User: The site on this bacterial HypC/HybG/HupF family hydrogenase formation chaperone mixes hydrophobic strand residues with charged side chains, mostly acidic. How can a nanobody cover the greasy surface while satisfying the polar groups?

The target is: MCLAIPGKVLETHLDHEMRMAKVEFGGIIKRICLEYVPEAKIGDYVLVHVGFALAIVDEEEAKRIYEMLESMGGLEELNDPPESERPPTQTLWRRVEPSEAVSLP

The starting nanobody is: QVQLQESGGGLEQAGDSLRLSCAASGLPSGSGAAGWFRQAPGKEREFVAYIILIIGFAYYTNSVKGRFTISRDNAKNTVYLQMNSLKPEDTAVYYCARTRRGIRLTRSEKYDYWGQGTQVTVSS

Model: Each edit tests that balance against the working design, the best so far, which changes only when a variant improves on it. All structures and binding effects here are computed, not measured. Numbering is sequential along each chain and follows no antibody scheme.

User: Do Phe57Lys and Arg104Val together do anything to binding?

Model: Yes, they greatly weaken predicted binding. In the starting binder, Phe57 of CDR2 rests on target Ala4, Leu47 and Ile65, while Arg104 of CDR3 forms salt bridges with target Asp44 and Asp58. The variant cannot be placed reliably. Burying a charge or losing those bridges could each be responsible.

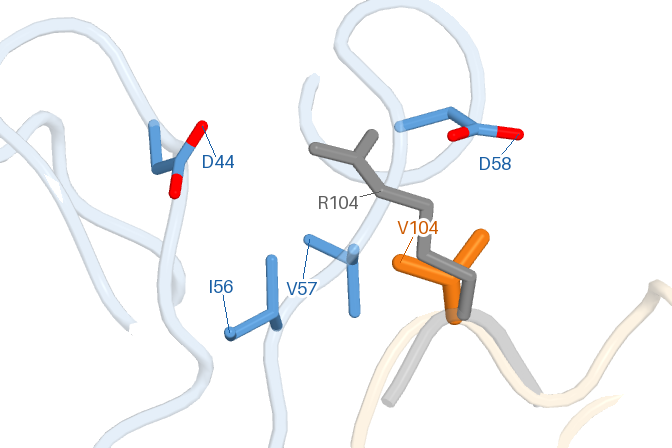
Arg104Val overlaid on the earlier pose near target Asp44 and Asp58, with the old side chain gray, the new one orange and target residues blue. Dashes in these pictures mark polar contacts in a single prediction; the text counts only contacts that most of the models share.

User: What happens to affinity with Tyr59Leu and Leu105Arg?

Model: Predicted affinity falls sharply, and no dependable complex emerges. Tyr59 in CDR2 lies against target Glu61, Arg64 and Ile65 and hydrogen-bonds to Arg64, which a leucine side chain cannot do. Leu105 in CDR3 only grazes target Ala55 and Ile56, though a charge there may also hurt.

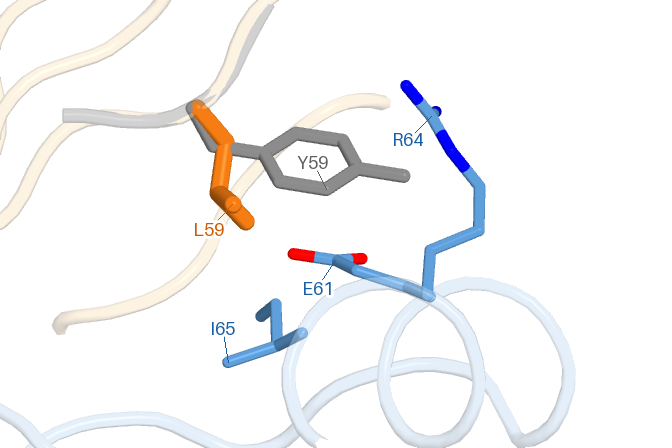
Tyr59Leu overlaid on the earlier pose, beside target Glu61, Arg64 and Ile65.

User: Would Tyr50Phe with Arg101Lys be worth keeping?

Model: No, modelled binding declines steeply, leaving the binder's placement uncertain. Phenylalanine lacks the hydroxyl of CDR2's Tyr50, which hydrogen-bonds to target Glu61. Lysine keeps the charge that CDR3's Arg101 offers target Glu39, but has less reach. Either conservative edit could be the costly one.

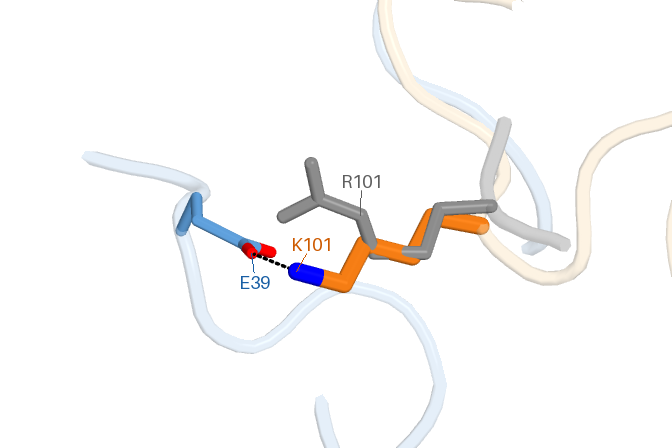
Arg101Lys beside target Glu39.

User: Tell me what Ile52Phe does to affinity.

Model: It lowers predicted affinity drastically. Ile52 in CDR2 only brushes target Leu47, Leu54 and Ala55, yet phenylalanine yields no convincing fit. The gap may be too small for a rigid ring.

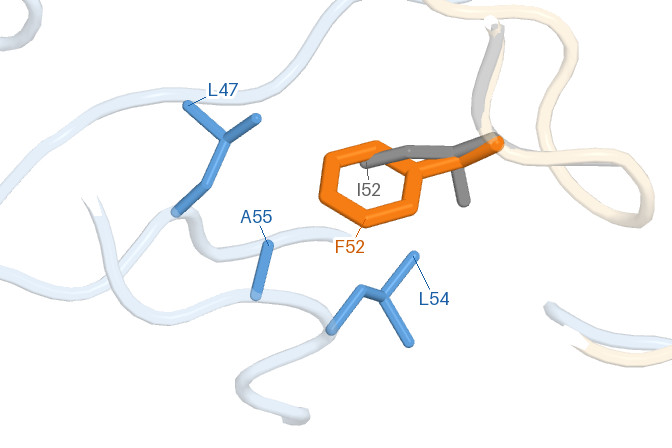
Ile52Phe overlaid on the earlier pose, near target Leu47, Leu54 and Ala55.

User: In what direction, if any, would Leu105Ile move binding?

Model: Far downward in the prediction, with no reliable binding geometry. The binder's leucine hardly meets target Ala55 and Ile56, so the contacts do not explain why its isomer costs so much.

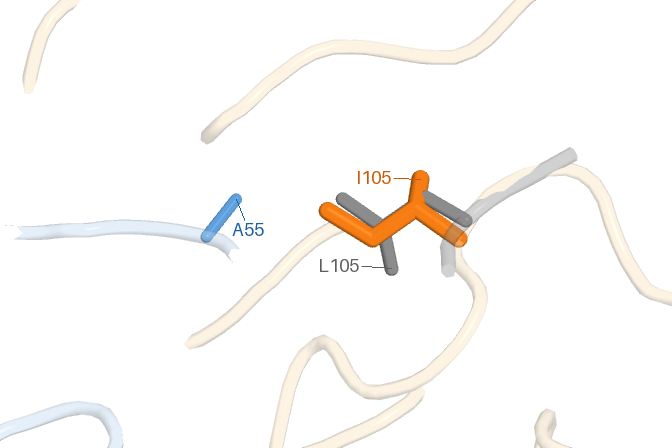
Leu105Ile overlaid on the earlier pose, near target Ala55.

User: Does Phe57Ile do anything to binding at all?

Model: Yes, it severely weakens computed binding, and the complex becomes uncertain. Isoleucine is still hydrophobic, so the target patch of Ala4, Leu47 and Ile65 seems to need the reach and flat face of the ring too.

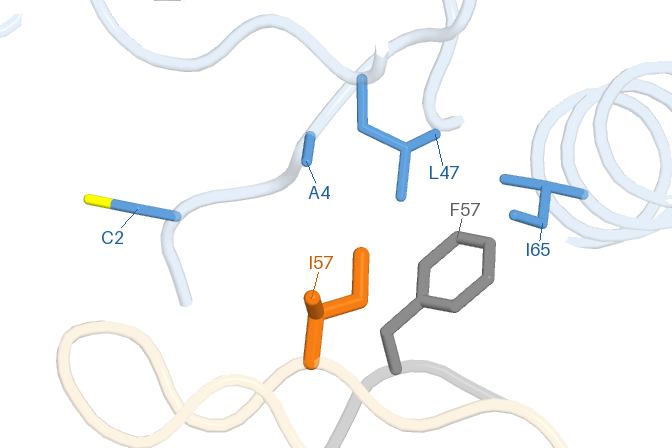
Phe57Ile among target Cys2, Ala4, Leu47 and Ile65.

User: What happens when Phe57Ile comes with Ile103Phe?

Model: Expected affinity again falls far below the working design's. Ile103 in CDR3 normally leans on target Glu39. An aromatic ring there does not make up for the one removed from CDR2, and no trustworthy arrangement appears.

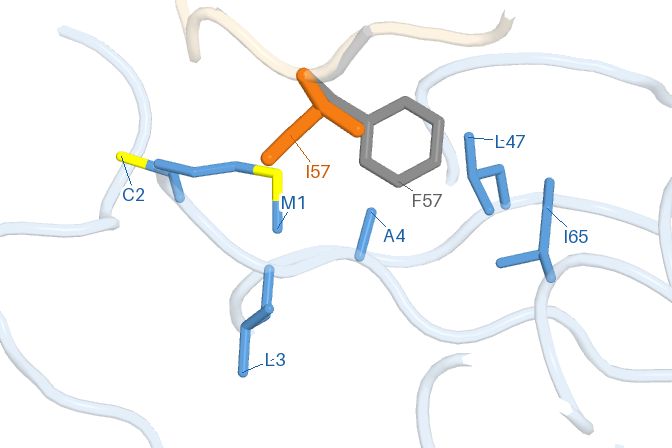
Phe57Ile overlaid on the earlier pose, near target Ala4, Leu47 and Ile65.

User: Would Arg104Tyr be worth keeping?

Model: Yes, predicted binding improves, and the edit enters the working design. The salt bridges to target Asp44 and Asp58 disappear, but the backbone hydrogen bond with Ile56 stays, and tyrosine lies along Ile56, Val57 and Asp58. Covering that strand apparently outweighs pairing charges, which must shed water to meet.

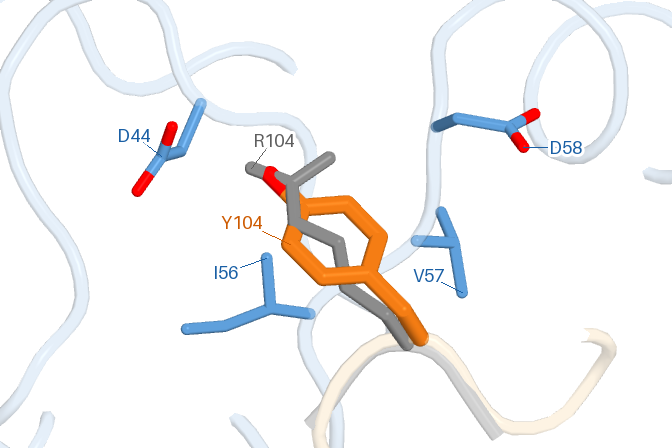
Arg104Tyr with target Asp44, Ile56, Val57 and Asp58.

User: Tell me what Ile54Met plus Arg101Phe does to affinity.

Model: It leaves predicted affinity about unchanged, so neither edit is kept. In CDR2, Ile54 skims target Leu54, whereas methionine reaches target Tyr36. The binder's Phe101 retains arginine's contact with target Pro38 but loses the salt bridge to Glu39. Gain and loss may cancel.

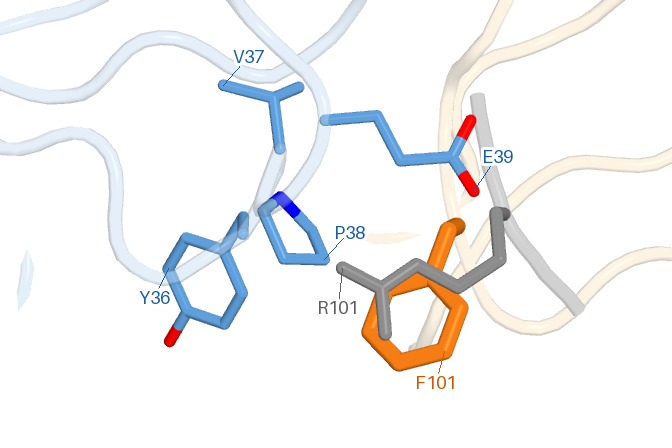
Arg101Phe beside target Tyr36, Val37, Pro38 and Glu39.

User: Which way, if any, would Phe57Tyr move binding?

Model: Downward, as modelled. The ring still meets target Ala4 and Leu47 but loses Ile65, the binder shifts, and its Arg101 comes off target Pro38. The added hydroxyl probably sits poorly in this nonpolar patch.

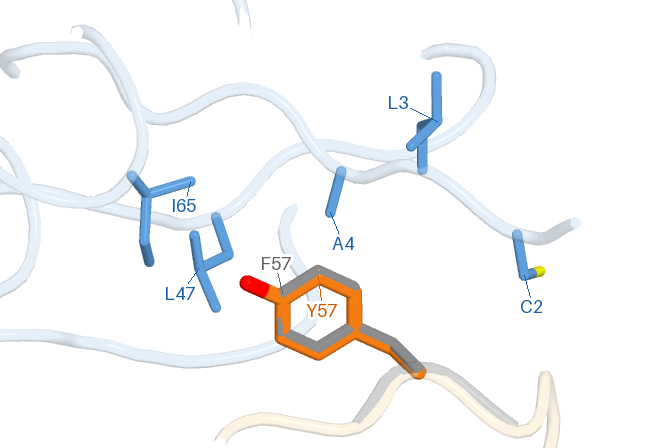
Phe57Tyr near target Ala4, Leu47 and Ile65, with the old binder overlaid on the new pose.

User: Do Ile55Leu and Tyr104Arg together affect binding?

Model: Yes, predicted binding is much weaker, with no dependable placement. Ile55 in CDR2 normally nestles against target Cys2, His49 and Leu54. This design reshapes that side chain while undoing the helpful tyrosine, so both edits may contribute.

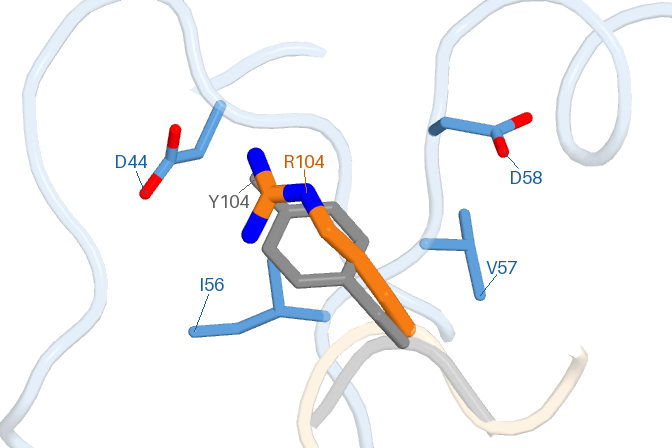
Tyr104Arg overlaid on the earlier pose, near target Asp44, Ile56 and Asp58.

User: What happens to affinity with Ile55Leu alone?

Model: Computed affinity falls, though less than with the pair. Leucine touches the same target residues, Cys2, His49 and Leu54, so the contacts offer no clear reason. Isoleucine's branching may simply fit better.

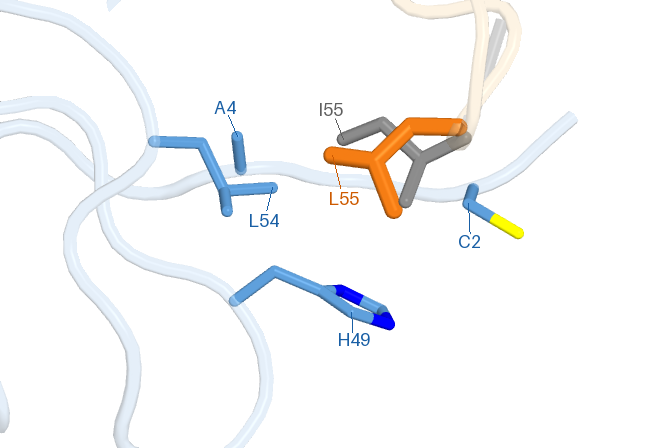
Ile55Leu near target Cys2, His49 and Leu54, with the old binder overlaid on the new pose.

User: Would Tyr50Ser be worth adopting?

Model: No, predicted binding declines heavily and the docking is unreliable. The binder's Tyr50 both presses against target Glu61 and hydrogen-bonds to it. Serine has a hydroxyl too, but is probably too short to deliver it.

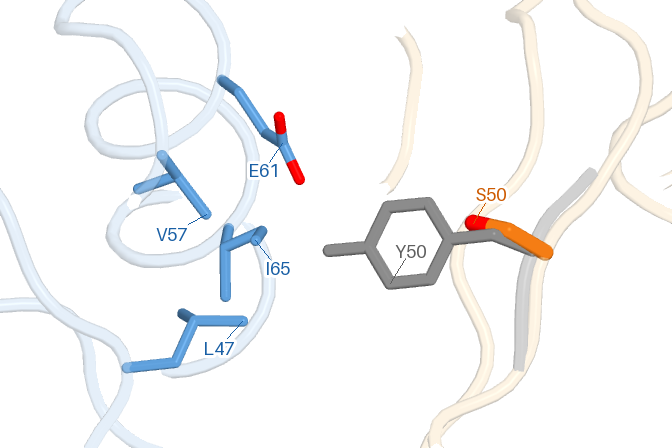
Tyr50Ser overlaid on the earlier pose, near target Val57, Glu61 and Ile65.

User: Tell me what Tyr104Gln does to affinity.

Model: It lowers expected affinity greatly, leaving no well-defined complex. Glutamine could in principle keep the backbone bond to target Ile56, but it offers neither tyrosine's broad face for the strand nor arginine's charge for the nearby aspartates. That may explain the loss.

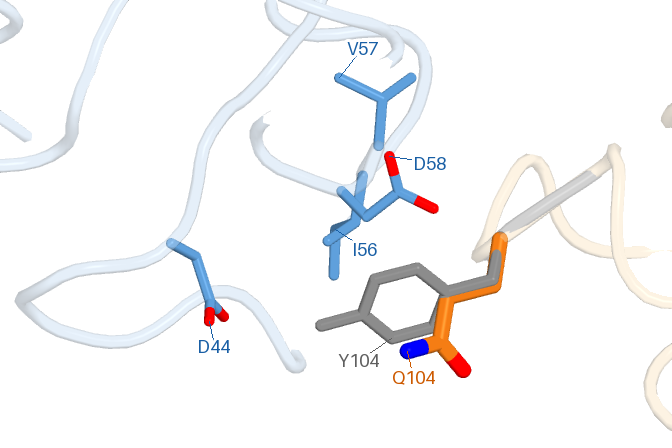
Tyr104Gln overlaid on the earlier pose, beside target Ile56, Val57 and Asp58.

User: In what direction would Phe57Trp with Tyr104Ser move binding?

Model: Steeply downward in the prediction, without a credible bound arrangement. Tryptophan may crowd the patch around target Ala4 and Leu47, while serine removes the ring covering Ile56 to Asp58. Their effects cannot be separated.

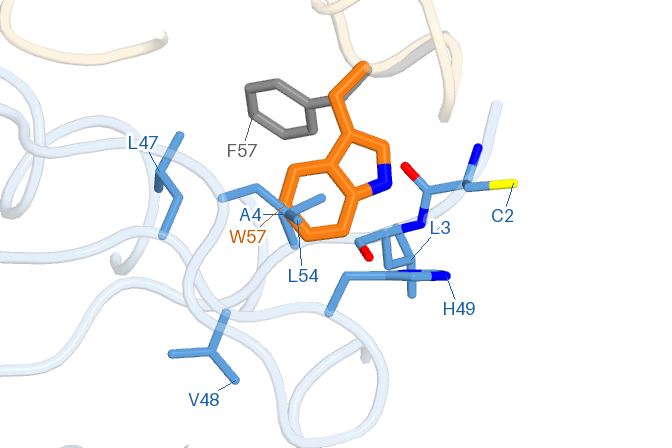
Phe57Trp overlaid on the earlier pose, near target Ala4, Leu47 and His49.

User: Does Tyr59His do anything to binding?

Model: Yes, it weakens modelled binding a great deal. Histidine keeps contact with target Glu61 and Ile65, but neither touches nor hydrogen-bonds to Arg64. The binder's framework residues Tyr60 and Asn62 lose their hydrogen bonds to that arginine too, suggesting that Tyr59 supports a small polar network.

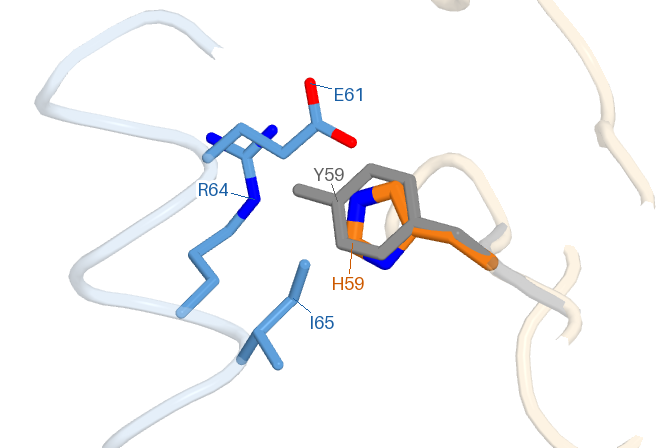
Tyr59His near target Glu61, Arg64 and Ile65, with the old binder overlaid on the new pose.

User: What happens to affinity when Thr106Ser is introduced?

Model: Predicted affinity rises, and the edit joins Arg104Tyr in the working design. Thr106 in CDR3 scarcely reaches target Asp58 and Glu61, whereas serine hydrogen-bonds to Glu61. Dropping the methyl group may let the hydroxyl turn toward the acid. The binder's Phe57 also gains contact with target Met68.

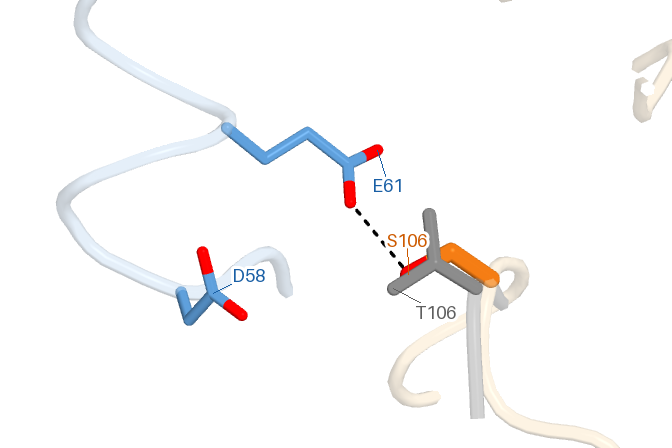
Thr106Ser beside target Asp58 and Glu61.

User: Would Ile103Val with Leu105Pro be worth keeping?

Model: Yes, computed binding improves, and both are carried forward. Binder residue 103 trades contact with target Glu39 for Ile56, a better chemical match. Pro105 lightly brushes target Ala55, Ile56 and Val57, where leucine grazed only Ala55, and may stiffen the loop. The binder's Ile54 settles onto target Leu54, while Phe57 loses target Met68. Neither edit can be credited alone.

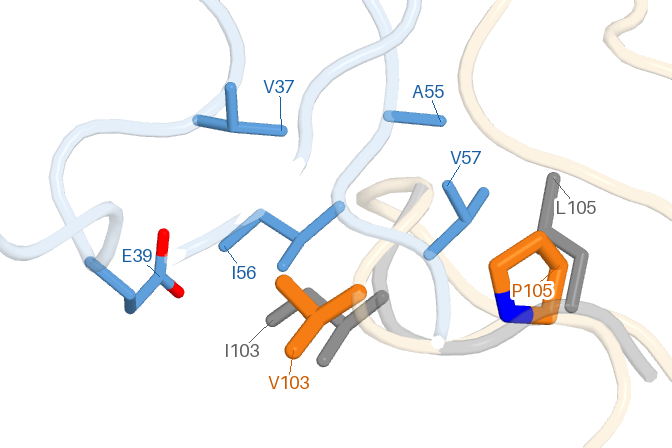
Ile103Val and Leu105Pro with target Glu39, Ala55, Ile56 and Val57.

User: Tell me what Tyr50His does to affinity.

Model: It lowers predicted affinity sharply, and the binder has no reliable position. Histidine is aromatic and can hydrogen-bond, but it is shorter than tyrosine and probably cannot reproduce its hold on target Glu61.

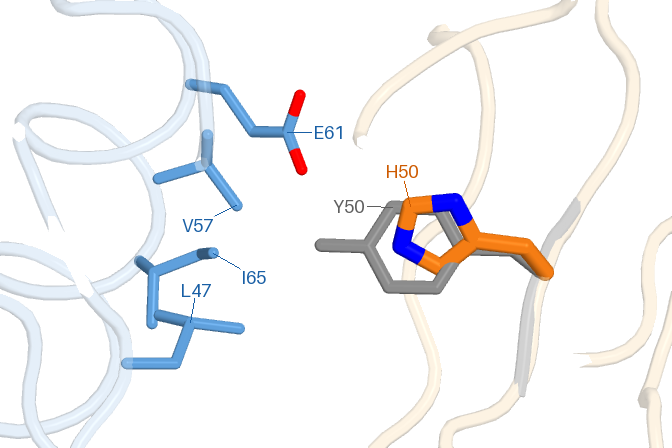
Tyr50His overlaid on the earlier pose, near target Val57, Glu61 and Ile65.

User: Which design comes out best overall?

Model: The one carrying Ile103Val, Arg104Tyr, Leu105Pro and Thr106Ser, all in CDR3. It is predicted to bind far better than the start, with a confidently modelled interface.

Its sequence is: QVQLQESGGGLEQAGDSLRLSCAASGLPSGSGAAGWFRQAPGKEREFVAYIILIIGFAYYTNSVKGRFTISRDNAKNTVYLQMNSLKPEDTAVYYCARTRRGVYPSRSEKYDYWGQGTQVTVSS

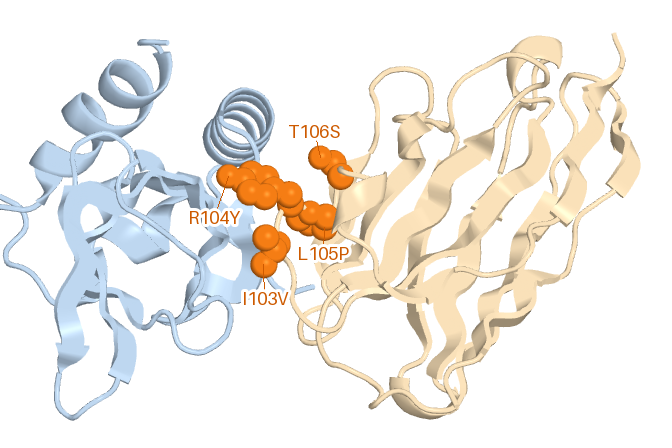
The final complex, with the target pale blue, the binder pale orange and side chains that differ from the start as orange spheres.

User: What does this target want from a binder?

Model: In CDR2, the predictions favor precise shapes: Phe57 on the target's Ala4, Leu47 and Ile65, and isoleucines at binder positions 52, 54 and 55 around target Leu54. They also favor Tyr50 and Tyr59, whose long rings and hydroxyls suit Glu61 and Arg64 on the target helix.

In CDR3, they favor backbone hydrogen bonds from Gly102 and Tyr104 to target Ile56, with the tyrosine ring covering the strand and the compact Val103 and Pro105 pair alongside. Polar binder residues meet the target's acids: Arg101 with Glu39, Ser106 with Glu61 and Arg107 with Asp58.

The predictions argue against shortening Tyr50 or Tyr59, enlarging Ile52, replacing Phe57 or putting glutamine at binder position 104. Even isomer swaps such as Ile55Leu and Leu105Ile are costly. Nor does every target acid need a salt bridge, since a well-placed ring can be worth more.